An aspartate sits where a loop runs into a helix, a negative charge wedged between a leucine and a proline. It is our landmark on today's target, the peptidyl-prolyl cis-trans isomerase Pin4 from leotiomyceta. Against it we compare a series of nanobody variants.

Here is the target: MGKDKKASGSGSGSKGGKDAGNKDAGKDAGKASKGAQSINVRHILCEKHGKKEEALAKIRDGADFGAVAREYSEDKARTGGSLGWKQKGTLDPEFEKVAFALETSSTSSPKIGEVKTQFGYHIIMVEGKK

And here is the starting nanobody: EVQLVESGGGVVQPGGSLRLSCAASGFTLSRFSMYWYRQAAGIERELIASIRDDGSTDYVDSVKGRFTISRDNSENTMYLQMNSLRAEDTGLYYCASPNPDGDESPVAIDYWGQGTLVTVSS

Here is the predicted structure of the unmutated complex.
């Protein structure tokens, strides 16, 4: 069962995104400080809002994120929504902003974020940071 | 075939100005969000300015008030006007576009130009 309620994340290695509380861009040295440079990310993409809400409800009922992605996502469904490891600067900027702010989690107990892009509605989780 | 070609880079003194261009071919530039990125030596590529399909713009704080993104739809070209240049603006400047027609995920930015070099030095 293993979900840990530790908000500080001090046992998890690179989890926790010690993003030092400063935004990255626009600060003279802030980007080089401590922010994660890559994330292992999954998403569920739905063009229609109602479909995204169905997917979200299943996740909130405890379904595995990957399984919901295989059923609902209009992108990368066969791989459970996985985009793999992505470097900062290589994803849609609005998607990336949400994704890099998420804490790491597992598909069985996902911590999710949401964003709307020109491609539709996204539910996002991050499995790793480095 | 989609291509993005940047031009207008060069060497300029601090306080100077440059105007970068990004000519697009193979798609209609105004139908998509378009981006300018900058990569300084030893630093990861960073977004600096965007222009959406509706013409709205956004900028990172470090360039607000100094840089202006625009486009000319009749020429299928995006521009970056850079004023009050500083040494920290030195880097390779790329234009970029998401790929709605590619085989990769639509959230991946698939089309990048080769970059145009801006050097700000005294």
């Amino acid at each position: 069962m293993g979900k840990d309620k530790k908000a500080s994340g001090s046992g998890s290695g690179s989890k926790g995104g010690k993003d030092a509380g400063n935004k990255d861009a626009g600060k003279d040295a802030g980007k080089a400080s401590k922010g994660a440079q890559s994330i292992n990310v999954r998403h569920i993409l739905c063009e229609k809002h109602g479909k995204k809400e169905e997917a979200l409800a299943k996740i909130r009922d405890g379904a595995d994120f990957g399984a919901v992605a295989r059923e609902y996502s209009e992108d990368k469904a066969r791989t459970g929504g996985s985009l793999g490891w992505k470097q900062k600067g290589t994803l849609d900027p609005e998607f990336e902003k949400v994704a890099f702010a998420l804490e790491t989690s597992s598909t069985s107990s996902p911590k999710i974020g949401e964003v709307k892009t020109q491609f539709g509605y996204h539910i996002i989780m991050v499995e790793g940071k480095k | 075939e989609v291509q993005l070609v940047e031009s207008g880079g060069g060497v300029v003194q601090p306080g100077g100005s440059l105007r970068l261009s990004c000519a697009a071919s193979g798609f209609t530039l105004s139908r998509f969000s378009m981006y300018w990125y900058r990569q300084a030596a030893g630093i990861e590529r960073e977004l600096i300015a965007s222009i959406r399909d509706d013409g709205s713009t956004d900028y990172v704080d470090s360039v607000k008030g100094r840089f202006t993104i625009s486009r000319d739809n009749s020429e299928n070209t995006m521009y970056l006007q850079m004023n009050s240049l500083r040494a920290e603006d030195t880097g390779l400047y790329y234009c970029a576009s998401p790929n709605p027609d590619g085989d990769e995920s639509p959230v991946a930015i698939d089309y990048w130009g080769q970059g145009t070099l801006v050097t700000v030095s005294s």

Our aspartate is target D92. Numbering runs straight along each chain, without an antibody scheme. Nothing here is measured: the structures are computed, and each mutation's effect is inferred from how the predicted interface is rated. Every candidate is built on the baseline, the best design so far, and judged against it. We begin with a nanobody that has no reliable placement on the target.

## Candidate 1: P106H and V107S

We mutate two neighbours in the binder's CDR3 loop, P106H and V107S, and get a poorer predicted binder. A rigid proline and a hydrophobic valine both give way to polar residues. Neither design docks convincingly, so contacts cannot explain the drop.

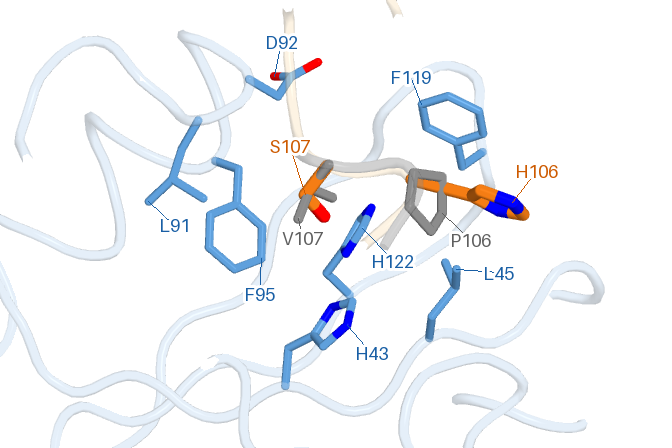
P106H and V107S, with old side chains in gray and new ones in orange, among blue target residues including H43, D92, F95 and F119. Throughout, dashed lines are the polar contacts of just the one model drawn; the text counts only contacts that most of the models share.

## Candidate 2: R52V

R52V, in CDR2, leaves predicted binding about the same. A long, positive side chain becomes a short, hydrophobic one, but the placement is uncertain with either. The baseline keeps its arginine.

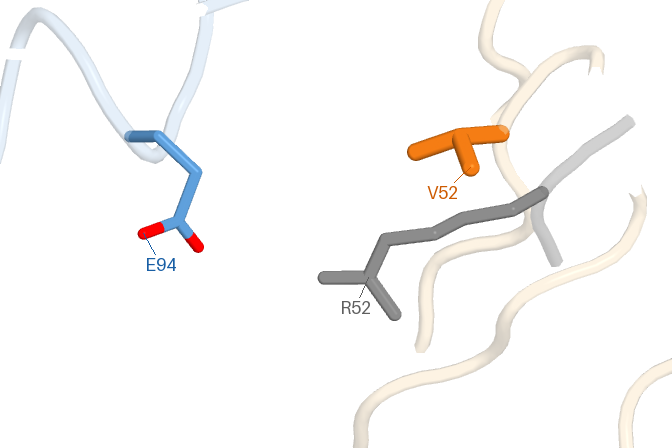
R52V beside target E94.

## Candidate 3: P100M

P100M, in CDR3, makes a better predicted binder and becomes the baseline. The nanobody now has a credible pose, yet its M100 makes no consistent contact with the target. The effect may be indirect, since the residue's own contacts do not explain it.

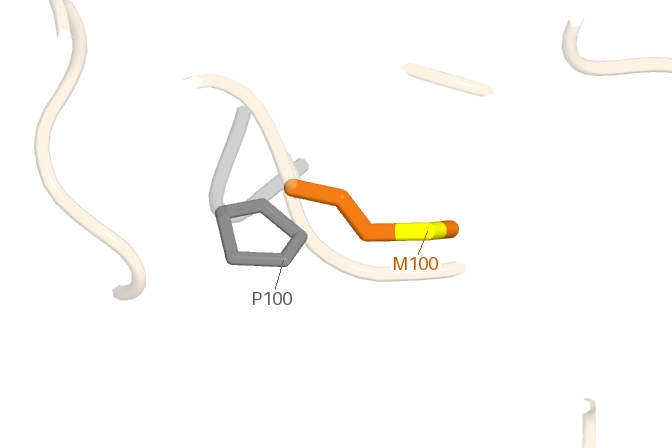
P100M, with the old binder laid onto the new pose and no target residue near enough to draw.

## Candidate 4: V107W and I109M

With V107W and I109M, we have a far poorer predicted binder. In the baseline, binder V107 makes a backbone-to-backbone hydrogen bond with target D92 and rests against D92 and F95. Binder I109 pairs its backbone with target T90 and lies along T90, L91 and D92. After the mutations, the pose is no longer dependable. Backbone pairing needs a close approach, which a bulky tryptophan could obstruct, though either mutation may be responsible.

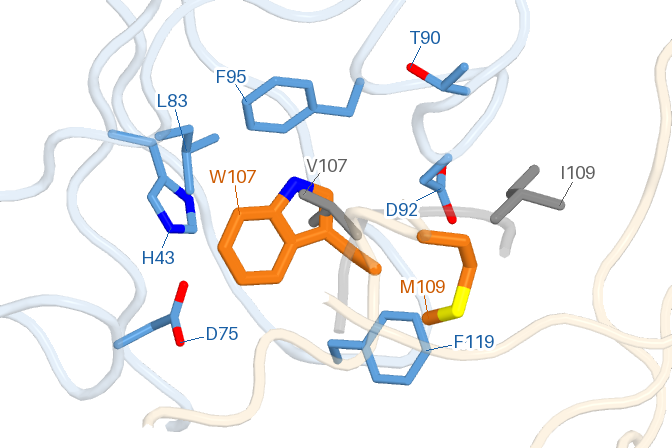
V107W and I109M near target H43, T90, D92, F95 and F119.

## Candidate 5: V107Y

V107Y alone yields a far poorer predicted binder. Where valine lay against target D92 and F95, tyrosine leaves the nanobody without a clear placement. This time the position is isolated, and a reasonable inference is that a large aromatic ring fits badly in a space that suits valine.

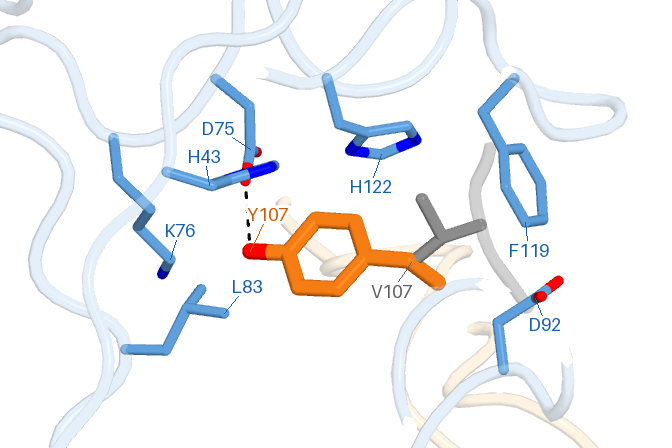
V107Y among target residues including H43, D75, D92 and F119.

## Candidate 6: S105E and V107G

Next come S105E and V107G, and the result is a much poorer predicted binder. In the baseline, binder S105 hydrogen-bonds to target D75, whereas the variant has no trustworthy pose. Glutamate would bring a negative charge toward that aspartate, while glycine removes valine's packing surface and loosens the backbone. Either could do the damage.

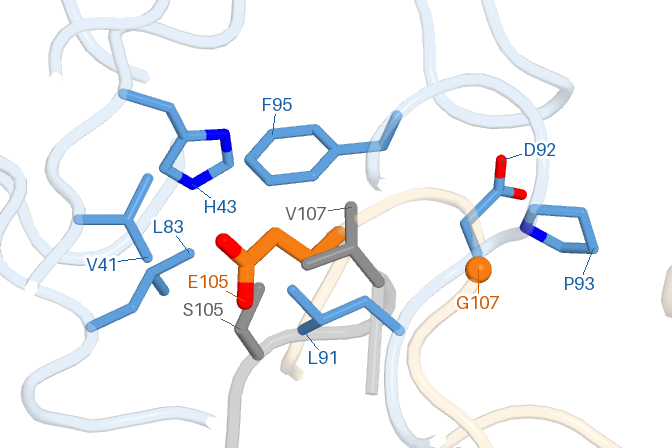
S105E and V107G, laid onto the earlier pose, near target H43, L91, D92 and F95.

## Candidate 7: E104T and S105Y

The candidate carrying E104T and S105Y is a poorer predicted binder. Binder E104 only grazes target K76 in the baseline, while S105 has its hydrogen bond to target D75. With both changed, the docking becomes uncertain. Tyrosine keeps a hydroxyl but perhaps holds it too far out, although we cannot separate that from the loss of the glutamate.

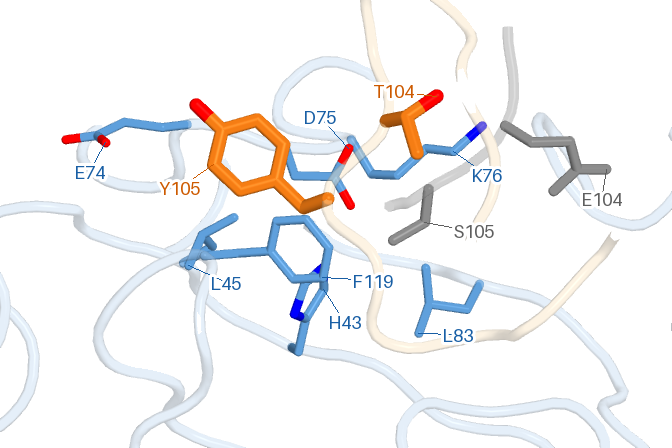
E104T and S105Y, superimposed on the earlier pose, near target E74, D75 and K76.

## Candidate 8: I109V

I109V gives us a poorer predicted binder. Isoleucine lies along target T90, L91 and D92, and with valine, just one carbon smaller, no firm pose emerges. That suggests the side chain needs enough reach to cover this stretch of the target's loop.

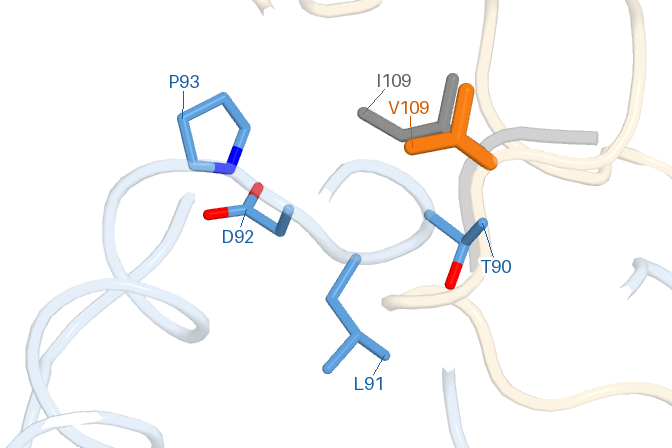
I109V beside target T90, L91, D92 and P93.

## Candidate 9: I109L and Y111A

Together, I109L and Y111A produce a far better predicted binder, and both enter the baseline. Binder L109 keeps the backbone bond to target T90 and packs against T90 and L91, though no longer D92. Binder position 111 has no lasting contact before or after. Elsewhere, binder P106 now leans on target D75.

Leucine is the same size as isoleucine but branches farther from the backbone, which may seat the loop more comfortably. Removing the tyrosine could also help CDR3 settle, so the credit belongs to the pair.

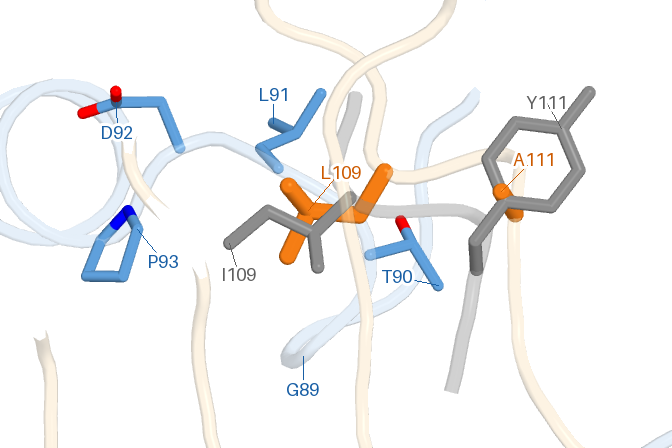
I109L and Y111A with the target stretch from G89 to P93.

## Candidate 10: S105E and V107G

On this baseline, S105E and V107G again make a far poorer predicted binder. Serine's bond to target D75 and valine's contacts with target D92 and F95 give way to an unsettled pose. The gain from the previous pair evidently does not compensate for these two mutations.

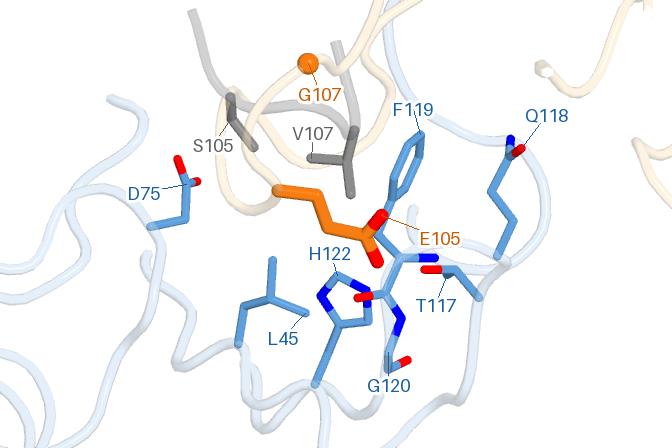
S105E and V107G, overlaid on the earlier pose, near target L45, D75, Q118 and F119.

## Candidate 11: F32L and Y35R

Moving to CDR1, we try F32L and Y35R, and the nanobody is a much poorer predicted binder. Baseline F32 merely brushes target Q118, but binder Y35 hydrogen-bonds to target D92 and sits against P93. The variant cannot be placed with confidence. Aromatic rings pack well on proline, and arginine may be a weak substitute even with an aspartate nearby. Still, F32L could contribute.

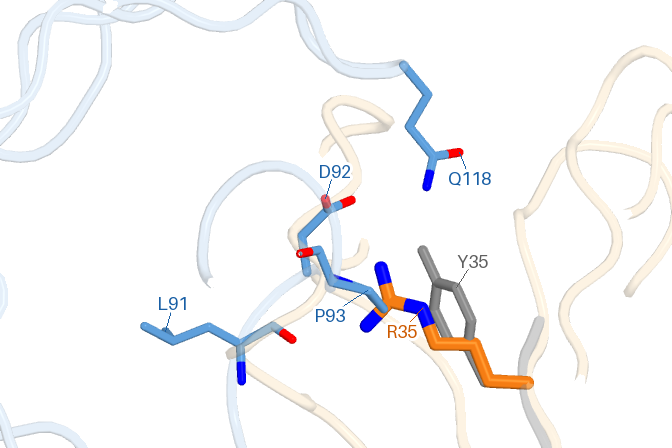
Y35R, laid onto the earlier pose, with target L91, D92, P93 and Q118.

## Candidate 12: M100P and A108D

M100P with A108D is a better predicted binder, and we carry both forward. Binder A108 only skims target K86, T90 and L91, whereas D108 forms a salt bridge with K86, and the pose shifts. Binder position 100 returns to proline, still without a stable contact. The new charge pair is the likelier cause, since proline fared worse than methionine earlier, but A108D is not tested alone.

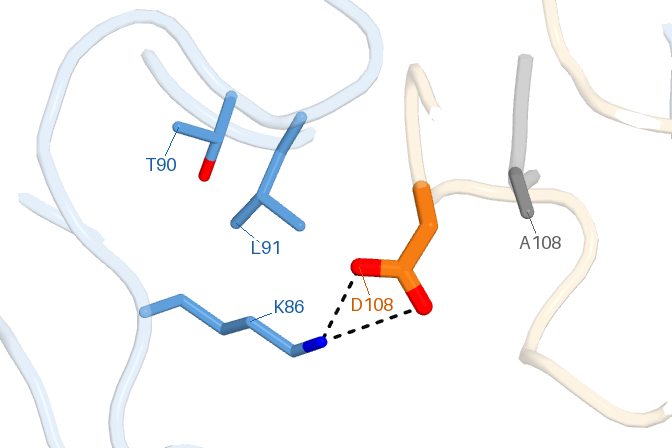
A108D with target K86, T90 and L91.

## Candidate 13: D103E and L109I

D103E and L109I leave us with a far poorer predicted binder. Binder residue 103 just grazes target K76 either way. Isoleucine keeps the backbone bond to target T90 and the packing along T90, L91 and D92 that leucine has in this baseline. The pose moves, but these contacts do not explain the loss. A preference for leucine would agree with candidate 9, though both comparisons include a second mutation.

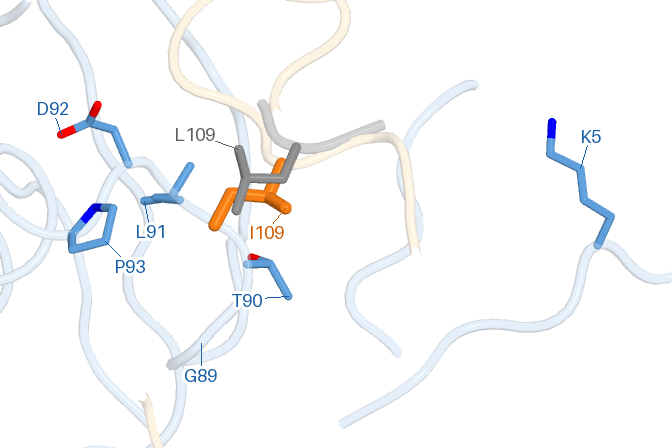
L109I with target K5 and the stretch from G89 to P93.

## Candidate 14: S33H and L109M

Combine S33H in CDR1 with L109M, and we get a much poorer predicted binder. Binder S33 hydrogen-bonds to target Q118 through both backbone and side chain; histidine keeps the backbone bond but replaces the other with packing. Methionine retains the pairing with target T90, while its packing slides from target D92 to P93 as the pose shifts. The lost hydrogen bond, the more flexible methionine or both may be to blame.

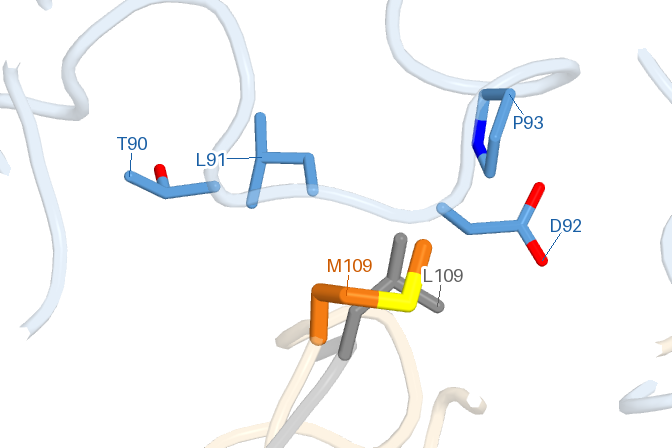
L109M, with the old binder laid onto the new pose, beside target T90, L91, D92 and P93.

## Candidate 15: Y35K and L109W

Y35K and L109W turn the baseline into a far poorer predicted binder. Both original residues touch target D92, with tyrosine also reaching target P93 and leucine T90 and L91. No convincing pose survives their replacement. Lysine lacks the ring and tryptophan adds considerable bulk, so the pair plausibly disturbs the same patch twice.

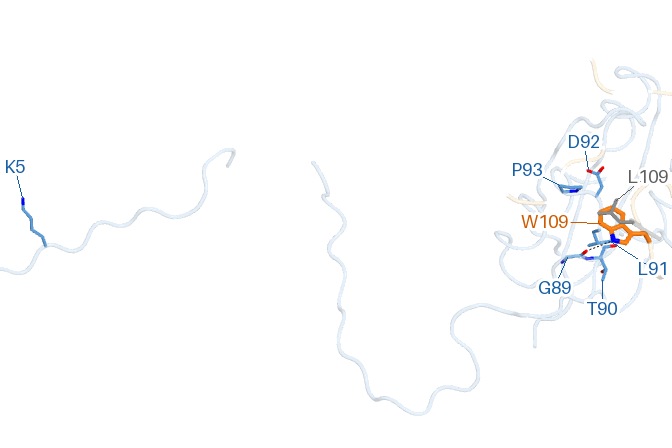
L109W near target K5, T90, L91, D92 and P93.

## Candidate 16: D110F

The single mutation D110F makes a far poorer predicted binder. Neither side chain holds a steady contact with the target, yet the pose changes. Binder L109 loses its packing on target D92, and binder D58 comes close to the like-charged target E94. Perhaps the aspartate helps shape CDR3 in a way that a hydrophobic residue cannot.

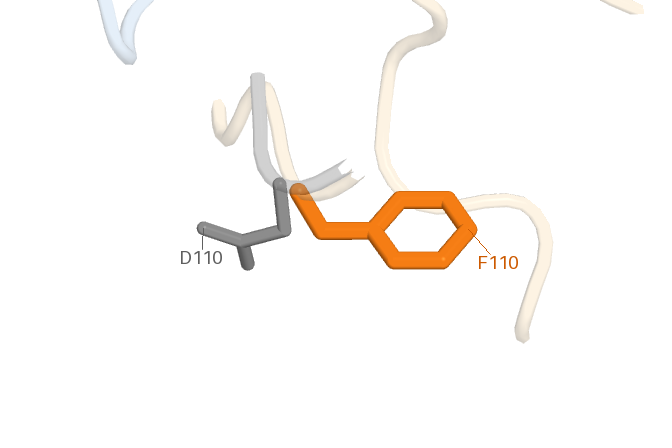
D110F, with the old binder superimposed on the new pose and no target residue within drawing range.

## Candidate 17: S33G and D110M

With S33G and D110M, the design is a much poorer predicted binder. Glycine gives up serine's hydrogen bonds to target Q118 and scarcely reaches it, while binder position 110 still has no regular partner. In the altered pose, binder Y35 gains a hydrogen bond to target Q118, and binder Y37 meets target P93. However, binder R52 loses its salt bridge to target E94 and approaches the positive target K116. Those losses appear to outweigh the gains, whichever mutation drives them.

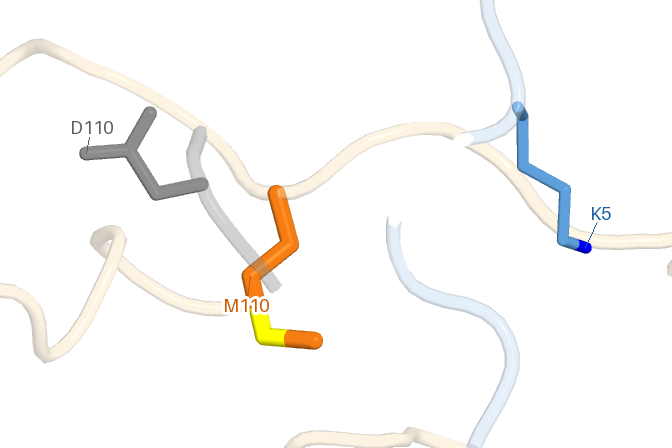
D110M with target K5.

## What the target asks for

The best design is candidate 12, a far better predicted binder than the start, with a confidently modelled interface. Its net mutations are A108D, I109L and Y111A.

Here is its sequence: EVQLVESGGGVVQPGGSLRLSCAASGFTLSRFSMYWYRQAAGIERELIASIRDDGSTDYVDSVKGRFTISRDNSENTMYLQMNSLRAEDTGLYYCASPNPDGDESPVDLDAWGQGTLVTVSS

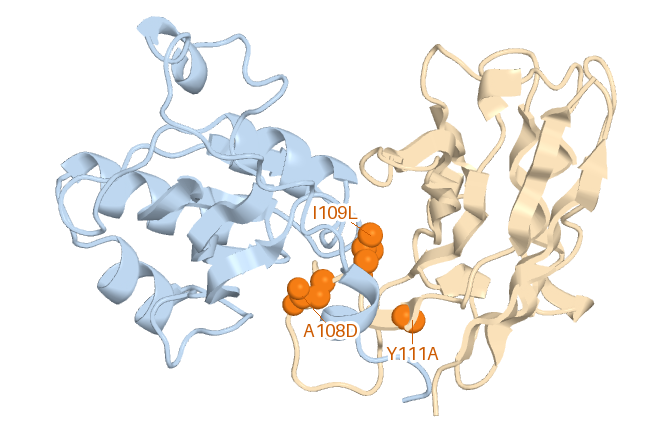
The whole final complex, with the target in pale blue, the binder in pale orange and side chains that differ from the start as orange spheres.

The predictions favor a CDR3 that pairs its backbone with target T90 and D92. That segment does best with a compact valine at binder position 107 against target F95, an aspartate at 108 facing target K86, and a medium-sized hydrophobic residue at 109, apparently leucine. Just before it, the binder's small, polar S105 bonds to target D75, and its P106 rests on target D75 and F119.

Around this core, binder Y35 offers a hydroxyl to target D92 and packs against P93, while binder S33 hydrogen-bonds to target Q118. The framework's L47 also covers target P93. Opposite charges pair binder E44 with target K34 and binder R52 with target E94, although R52 is mutated only before there is a reliable pose.

The predictions disfavor aromatic bulk at binder position 107, shortening 109 to valine, and a hydrophobic replacement for D110, even though that residue has no steady contact. With less certainty, because the mutations come in pairs, they also argue against shrinking V107 or replacing S33, Y35 or S105. What they favor is a close fit around target D92, with complementary charges on either side.